A leucine on a strand of the target, a MORN repeat variant from Pseudomonas, lies within reach of all three CDRs of the starting nanobody. Around it are a methionine, an isoleucine, glycine-containing loops and several charged side chains. All structures and outcomes here are predictions, not experimental results.

Target sequence: MSTQRFAKSQMDTFYPQAPAELQTECIVEMSPQQLIVKYMNDGELVEYIGEMEGEGHYLIRGKGFEASGTLHLADGRRLEGSWKEGQQYGMWRIFLETED

Starting nanobody: QVQLVESGGGLVQTGGSLRLSCAASGRTEDILLIGWFRQAPGKEREFVSSILFDDGDTFYANSVKGRFTISRDNAKNTVYLQMNSLKAEDTAVYYCAALDKSRYGYAYSRGYLYWGQGTQVTVSS

Backbone model:
Amino acid sequence: MSTQRFAKSQMDTFYPQAPAELQTECIVEMSPQQLIVKYMNDGELVEYIGEMEGEGHYLIRGKGFEASGTLHLADGRRLEGSWKEGQQYGMWRIFLETED
Amino acid sequence: QVQLVESGGGLVQTGGSLRLSCAASGRTEDILLIGWFRQAPGKEREFVSSILFDDGDTFYANSVKGRFTISRDNAKNTVYLQMNSLKAEDTAVYYCAALDKSRYGYAYSRGYLYWGQGTQVTVSS
């Protein structure tokens, strides 16, 4: 089957010199070919879209803004990786959770 | 242009419920999403919940998850915020706001173009 949807996922974002942002609700749609992550950042819609490049490894880009990142599927329920937006960079992890 | 009008605010006791409405008019076909925000006296405005118009996806701030539900009546171009298990810290002026489809990809830092007038919610213990 194609795409699995994790509509109640939780995202942690880590910054080099600022406090982490924990437990941001996000929606993840994941298939062997594509990963989509959507969330609200201070009321603004943020969307990343990308493709699998290796087993469980996704390269993603911001939709409509200059950002890129990586997410790696760690244990079937967690994505972990890095992100970069302009001069800003950091790490993130997503705990996958379905709406069921 | 889009016009937004909130209603349904009021005074309620802790543990009570209220349902806010955001009625949209004008060029409603241009709406990408509608969000609810709130602002208490002396505090910054904070995001509460949003709903995307194209697929119905919903988002909630952590402080309201499990207590608030956002929904849309497509026939009336009205978005609702059902607020249950209300707490004193939910006291604020609640605003709805619309993000225009033309701002998609531009709105990362520029936010919503259309805002309602606000409706007061007061939760007393």

Numbering is sequential along each chain, not by an antibody scheme. That leucine, target Leu45, initially meets binder Leu33, Phe59 and Tyr104, while framework residues Phe37 and Phe47 cover target Gly43. Each design derives from the best so far, called the parent.

Design 1 mutates leucine 52 to phenylalanine, serine 102 to glutamate and tyrosine 104 to tryptophan. Predicted binding improves. In CDR2, Phe52 rests against target Lys38 and Leu45, which leucine only grazes. In CDR3, Trp104 still covers target Leu45 and Lys63 but trades a hydrogen bond to Glu47 for packing; position 102 has no stable contact either way. The pose shifts, and binder Asp55 and Asp57 lose their salt bridges to target Lys38. Broader nonpolar contact may outweigh that loss, although no mutation is isolated. All three are carried forward.

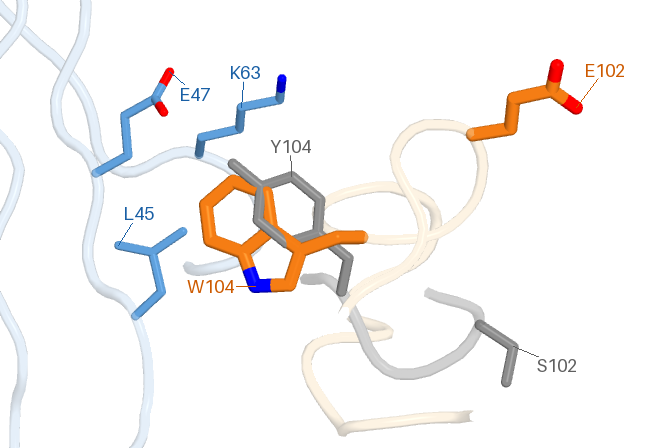
Tyrosine 104 to tryptophan and serine 102 to glutamate, with old side chains gray, new ones orange, and target Leu45, Glu47 and Lys63 blue. Dashes in these pictures mark polar contacts in a single prediction; the discussion ignores those that don't recur across predictions.

Design 2 combines serine 50 to phenylalanine, tryptophan 104 to leucine and tyrosine 108 to asparagine. Computed affinity stands far below the parent's. No reliable pose emerges, so the cause is uncertain. The mutations add bulk near target Met40 and remove the rings that cover target Leu45, Glu47 and the Lys63 to Phe65 loop.

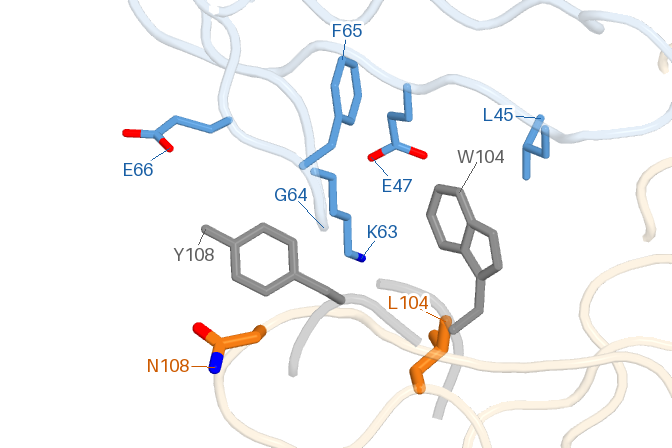
Tryptophan 104 to leucine and tyrosine 108 to asparagine, overlaid on the parent's pose beside target Leu45, Lys63 and Phe65.

For design 3, leucine 33 to asparagine with serine 50 to glycine, we expect much weaker binding than the parent's. The original residues only brush target Leu45 and Met40, respectively, and the variant cannot be placed with confidence. Such light contacts do not explain so large a loss.

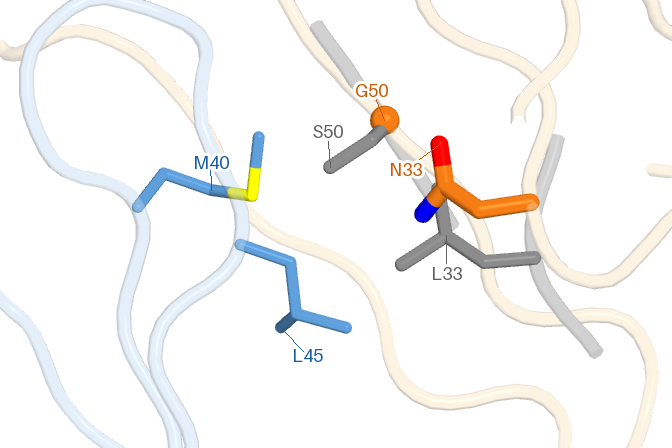
Leucine 33 to asparagine and serine 50 to glycine, with target Met40 and Leu45.

Following serine 50 to glutamine and phenylalanine 52 to isoleucine, design 4 is predicted to bind far more weakly. Its pose is unresolved. Glutamine may crowd the space beside target Met40, or branched isoleucine may substitute poorly for a flat ring against target Lys38 and Leu45.

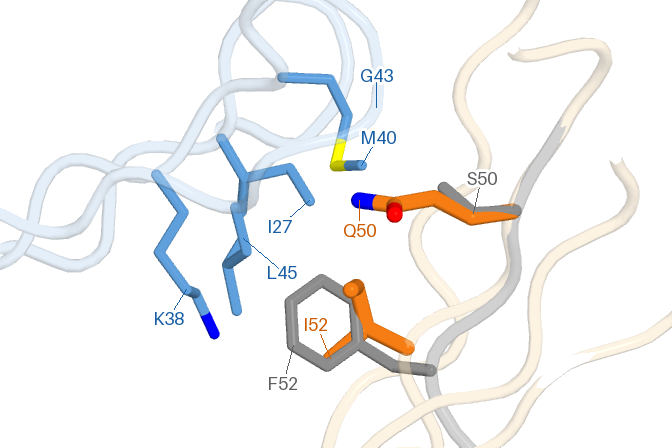
Phenylalanine 52 to isoleucine and serine 50 to glutamine, overlaid on the parent's pose near target Lys38, Met40 and Leu45.

Design 5 carries phenylalanine 52 to threonine alone, and one would expect it to bind much less tightly than the parent. Threonine makes no lasting contact where the ring lay against target Lys38 and Leu45, and binder Leu99 also leaves Leu45. Binder Asp55 and Asp57 regain their salt bridges to target Lys38 without rescuing the design, suggesting that the aromatic packing is worth more than these ion pairs.

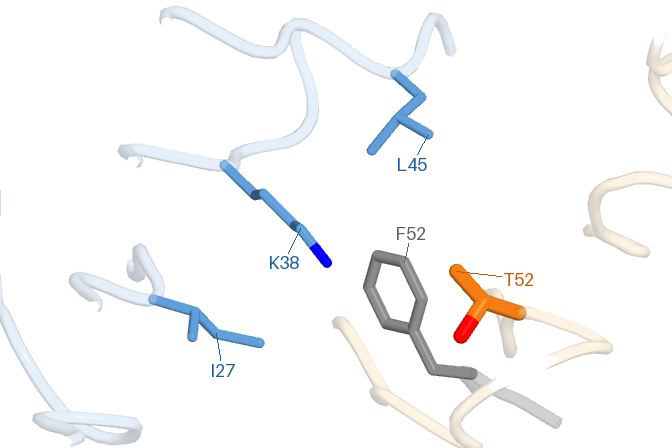
Phenylalanine 52 to threonine, with target Ile27, Lys38 and Leu45.

Design 6 pairs serine 50 to phenylalanine with aspartate 57 to tyrosine; in modelled binding it falls far short of the parent. There is no dependable pose to interpret. Tyrosine cannot reproduce the aspartate's salt bridge to target Arg5, and phenylalanine may be too large beside target Met40, so either could contribute.

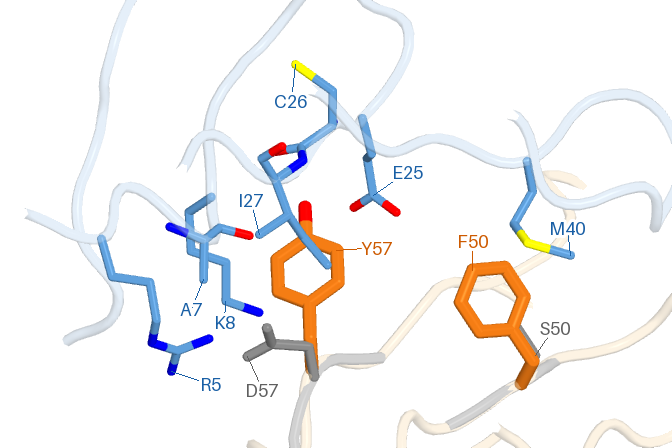
Aspartate 57 to tyrosine and serine 50 to phenylalanine, overlaid on the parent's pose near target Arg5, Ile27 and Met40.

Design 7 mutates phenylalanine 52 to leucine, aspartate 55 to glutamate and leucine 99 to phenylalanine. Predicted binding worsens sharply. Leu52 only skims target Ile27 and Leu45, Phe99 loses its predecessor's contact with Leu45, and Glu55 finds no partner. Binder Tyr108 also leaves target Gly64 and Phe65. Thinner coverage of target Leu45 is a plausible cause.

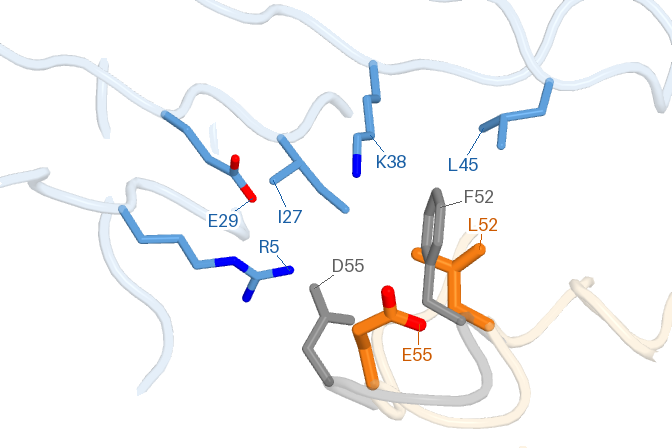
Phenylalanine 52 to leucine and aspartate 55 to glutamate, with target Ile27, Glu29, Lys38 and Leu45.

Design 8 introduces tryptophan 104 to tyrosine, tyrosine 108 to asparagine and glycine 111 to glutamate. Computed affinity stands about level with the parent's. Tyr104 lies against target Leu45 and Lys63 and hydrogen-bonds to Glu47. Asn108 gives up target Phe65 but keeps Gly64 and hydrogen-bonds to Lys63, while Glu111 has no stable contact. New polar interactions may offset the lost ring surface. The parent is retained.

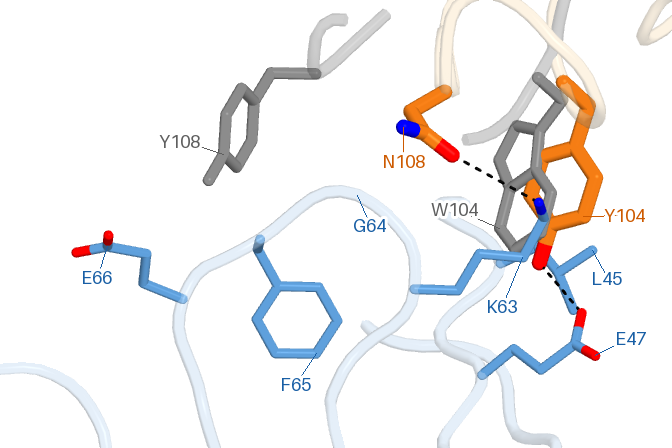
Tryptophan 104 to tyrosine and tyrosine 108 to asparagine, with target Glu47, Lys63, Gly64 and Phe65.

For design 9, serine 50 to alanine, we expect binding roughly on par with the parent's. Alanine, like serine, scarcely reaches target Met40, so the serine hydroxyl appears dispensable. Binder Leu33 gains contact with target Met40, and binder Asp55 pairs with target Arg5, without evident net benefit. The mutation is not kept.

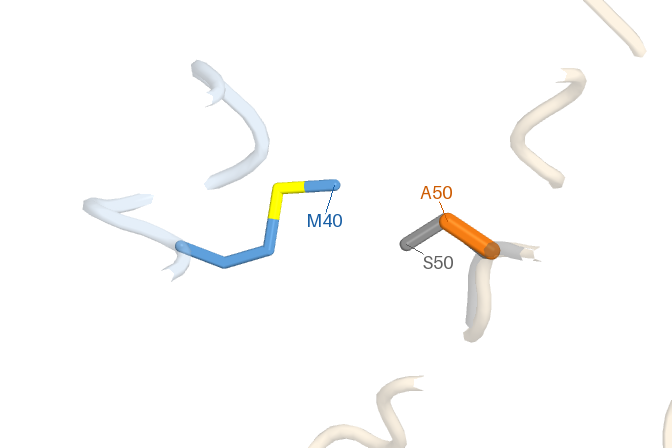
Serine 50 to alanine, with target Met40.

Following leucine 99 to tyrosine, tyrosine 106 to aspartate and tyrosine 108 to serine, design 10 is predicted to bind more weakly. Tyr99 exchanges packing against target Leu45 for a hydrogen bond to Glu44. Asp106 loses a light touch on target Lys63, and both Ser108 and binder Arg110 lose target Gly64 and Phe65. The new hydrogen bond seems insufficient to replace this CDR3 packing.

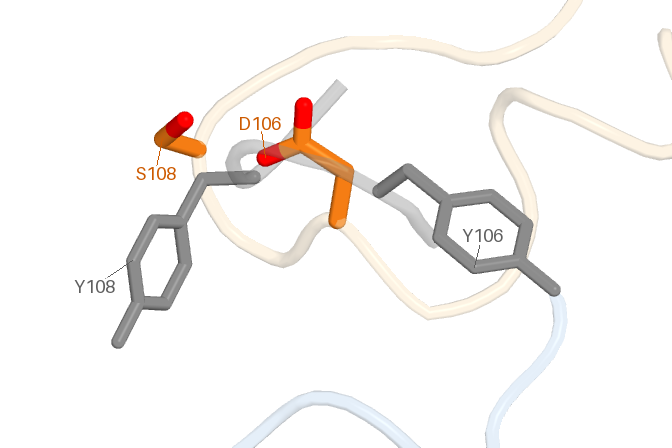
Tyrosine 108 to serine and tyrosine 106 to aspartate, with the parent overlaid on the new pose and no target residue near enough to draw.

Design 11 carries phenylalanine 52 to glutamate and tyrosine 108 to glutamine, and one would expect much looser binding than the parent's. Glu52 forms a salt bridge with target Lys38, as do binder Asp55 and Asp57, but it does not cover target Leu45. Gln108 keeps target Phe65 and loses Gly64. Charge pairing again appears a poor replacement for the ring at 52, although glutamine may share responsibility.

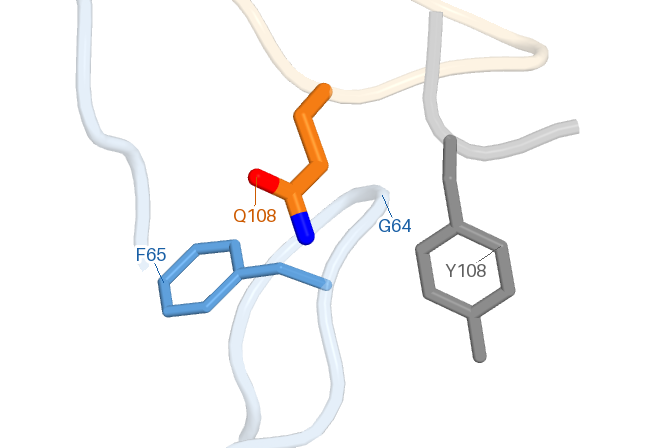
Tyrosine 108 to glutamine beside target Gly64 and Phe65, with the parent overlaid on the new pose.

Design 12 pairs aspartate 55 to tyrosine with tyrosine 108 to glycine; in modelled binding it outperforms the parent. Asp55 sits near the like charge of target Glu29, whereas neutral Tyr55 lies against target Arg5. Gly108 retains only a slight contact with target Gly64. Relieved repulsion and new ring packing could explain the gain, but the glycine's contribution cannot be separated. Both mutations pass into the new parent.

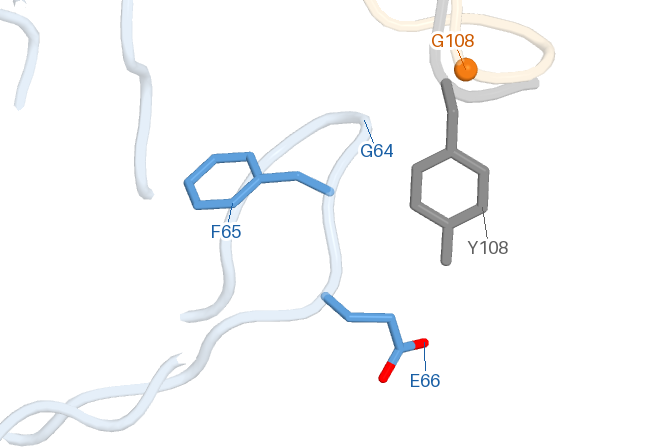
Tyrosine 108 to glycine, with target Gly64, Phe65 and Glu66.

Design 13 mutates phenylalanine 52 to lysine and threonine 58 to tryptophan. Predicted binding deteriorates greatly, and no pose is trustworthy. Lysine replaces a ring seated on target Ile27, Lys38 and Leu45 with a charge that Lys38 may repel. Tryptophan adds considerable bulk where threonine merely grazes target Lys8 and Glu25.

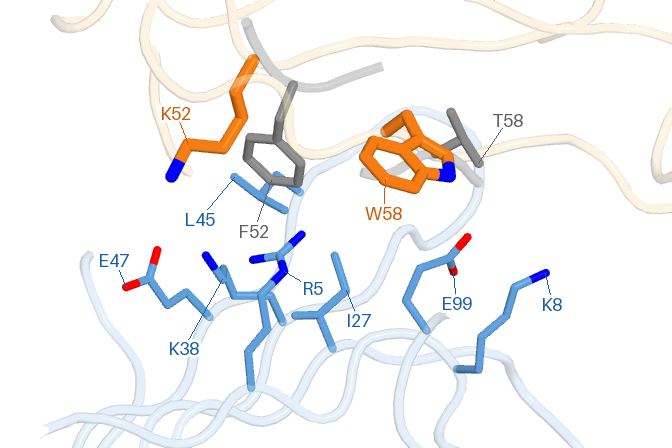
Phenylalanine 52 to lysine and threonine 58 to tryptophan, with target Lys8, Ile27, Lys38 and Leu45.

Design 14 changes arginine 110 to tyrosine. Computed affinity stands below the parent's. This CDR3 arginine forms a salt bridge with target Glu44, hydrogen-bonds to the Leu45 backbone and lies along Gly64 and Phe65. Tyrosine engages only target Gly64, through packing and a backbone hydrogen bond. A long, positively charged side chain seems better able to span the acidic strand and neighbouring loop.

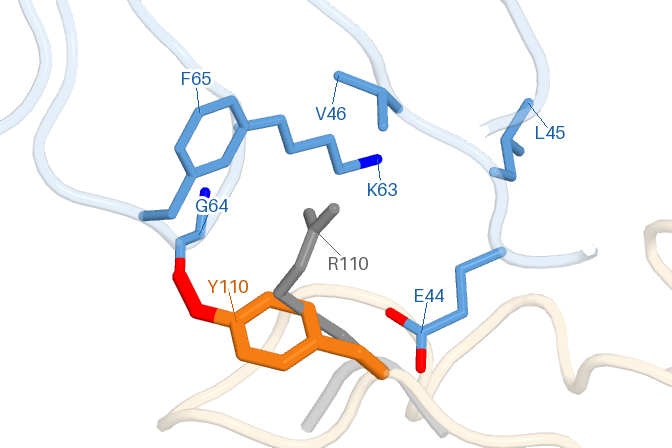
Arginine 110 to tyrosine, with target Glu44, Leu45, Gly64 and Phe65.

For design 15, tryptophan 104 to tyrosine alone, we expect far weaker binding than the parent's. Tyrosine still meets target Leu45, Glu47 and Lys63 and adds a hydrogen bond to Glu47, while binder Tyr55 loses target Arg5. The broader indole may fit better, but the contacts hardly account for the size of the drop. Design 8 tolerates the same mutation among different neighbours, so its cost appears to depend on context.

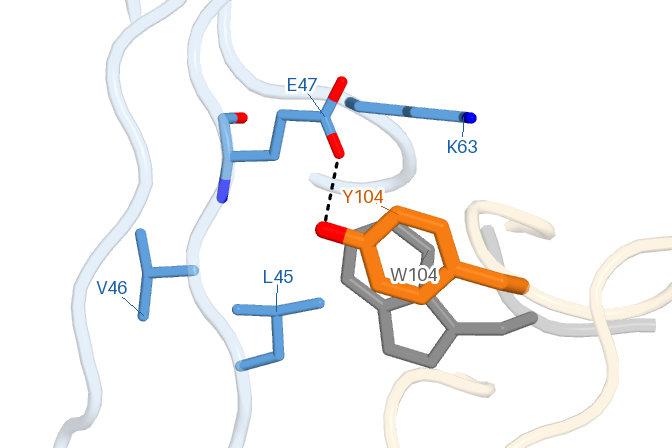
Tryptophan 104 to tyrosine, with target Leu45, Val46, Glu47 and Lys63.

Following serine 50 to threonine, design 16 is predicted to bind more strongly. Threonine settles against target Met40, which serine hardly reaches. Binder Phe47 loses that methionine, while binder Leu33 gains packing with target Leu45. The added methyl group probably fills a small gap. This design becomes the parent.

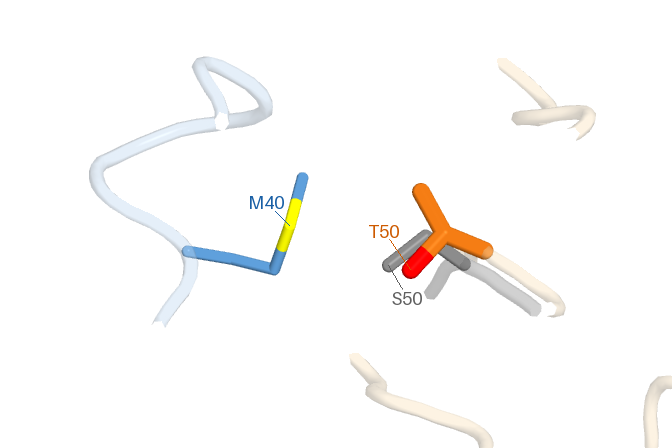
Serine 50 to threonine, with target Met40.

Design 17 carries aspartate 57 to phenylalanine, and one would expect it to bind far less tightly than the parent. The ring contacts target Arg5, Ala7 and Ile27, but the salt bridge to Arg5 disappears, and binder Thr50 loses target Met40. Here, charge pairing appears to matter more than added nonpolar surface.

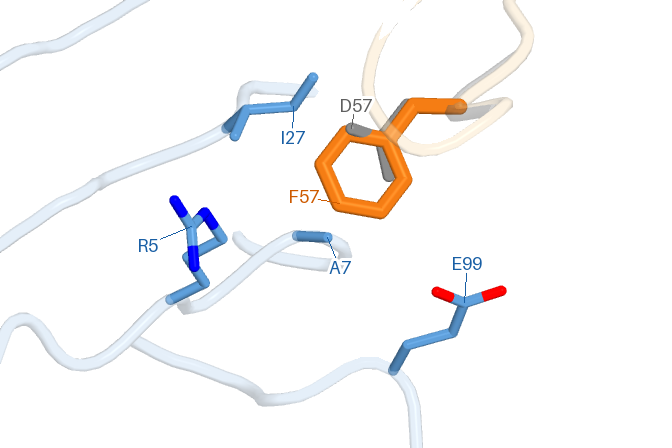
Aspartate 57 to phenylalanine, with target Arg5, Ala7, Ile27 and Glu99.

The best overall is design 16, with a confidently modelled interface and predicted binding far better than the starting nanobody's. It differs from the start by Thr50, Phe52, Tyr55, Glu102, Trp104 and Gly108.

Final sequence: QVQLVESGGGLVQTGGSLRLSCAASGRTEDILLIGWFRQAPGKEREFVSTIFFDYGDTFYANSVKGRFTISRDNAKNTVYLQMNSLKAEDTAVYYCAALDKERWGYAGSRGYLYWGQGTQVTVSS

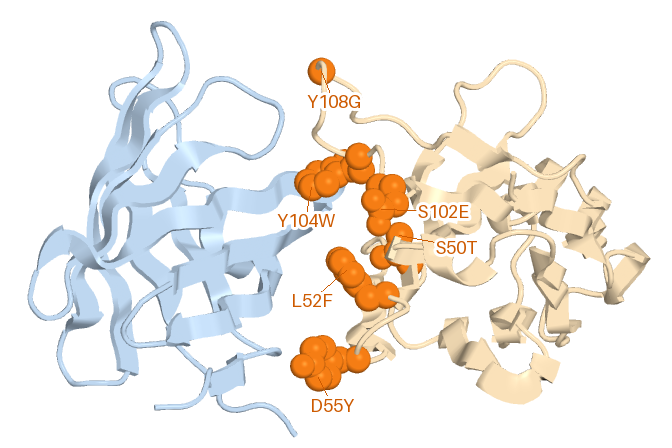
The whole final complex, with the target pale blue, the binder pale orange and side chains that differ from the start as orange spheres.

The predictions favor a binder that surrounds target Leu45 with nonpolar side chains: Phe52 and Trp104, supported by Leu33 and Leu99. Beside target Met40, they prefer threonine at binder position 50; alanine matches serine, while phenylalanine, glutamine and glycine occur only in combinations that fare badly. Binder Phe59 covers target Ile27 and Met40, and binder Phe37, Phe47 and Tyr112 enclose target Gly43, although none of these is tested by mutation.

Around this centre, the predictions favor an acid at binder position 57 facing target Arg5 and arginine at 110 facing target Glu44. Binder Tyr55 and Gly108 are favored as a pair, and Glu102 has no demonstrated role. The changes to avoid are replacing the ring at 52 with a smaller or charged side chain, even when salt bridges to target Lys38 result, shrinking Trp104 on its own, and exchanging the charges at 57 or 110 for aromatic rings.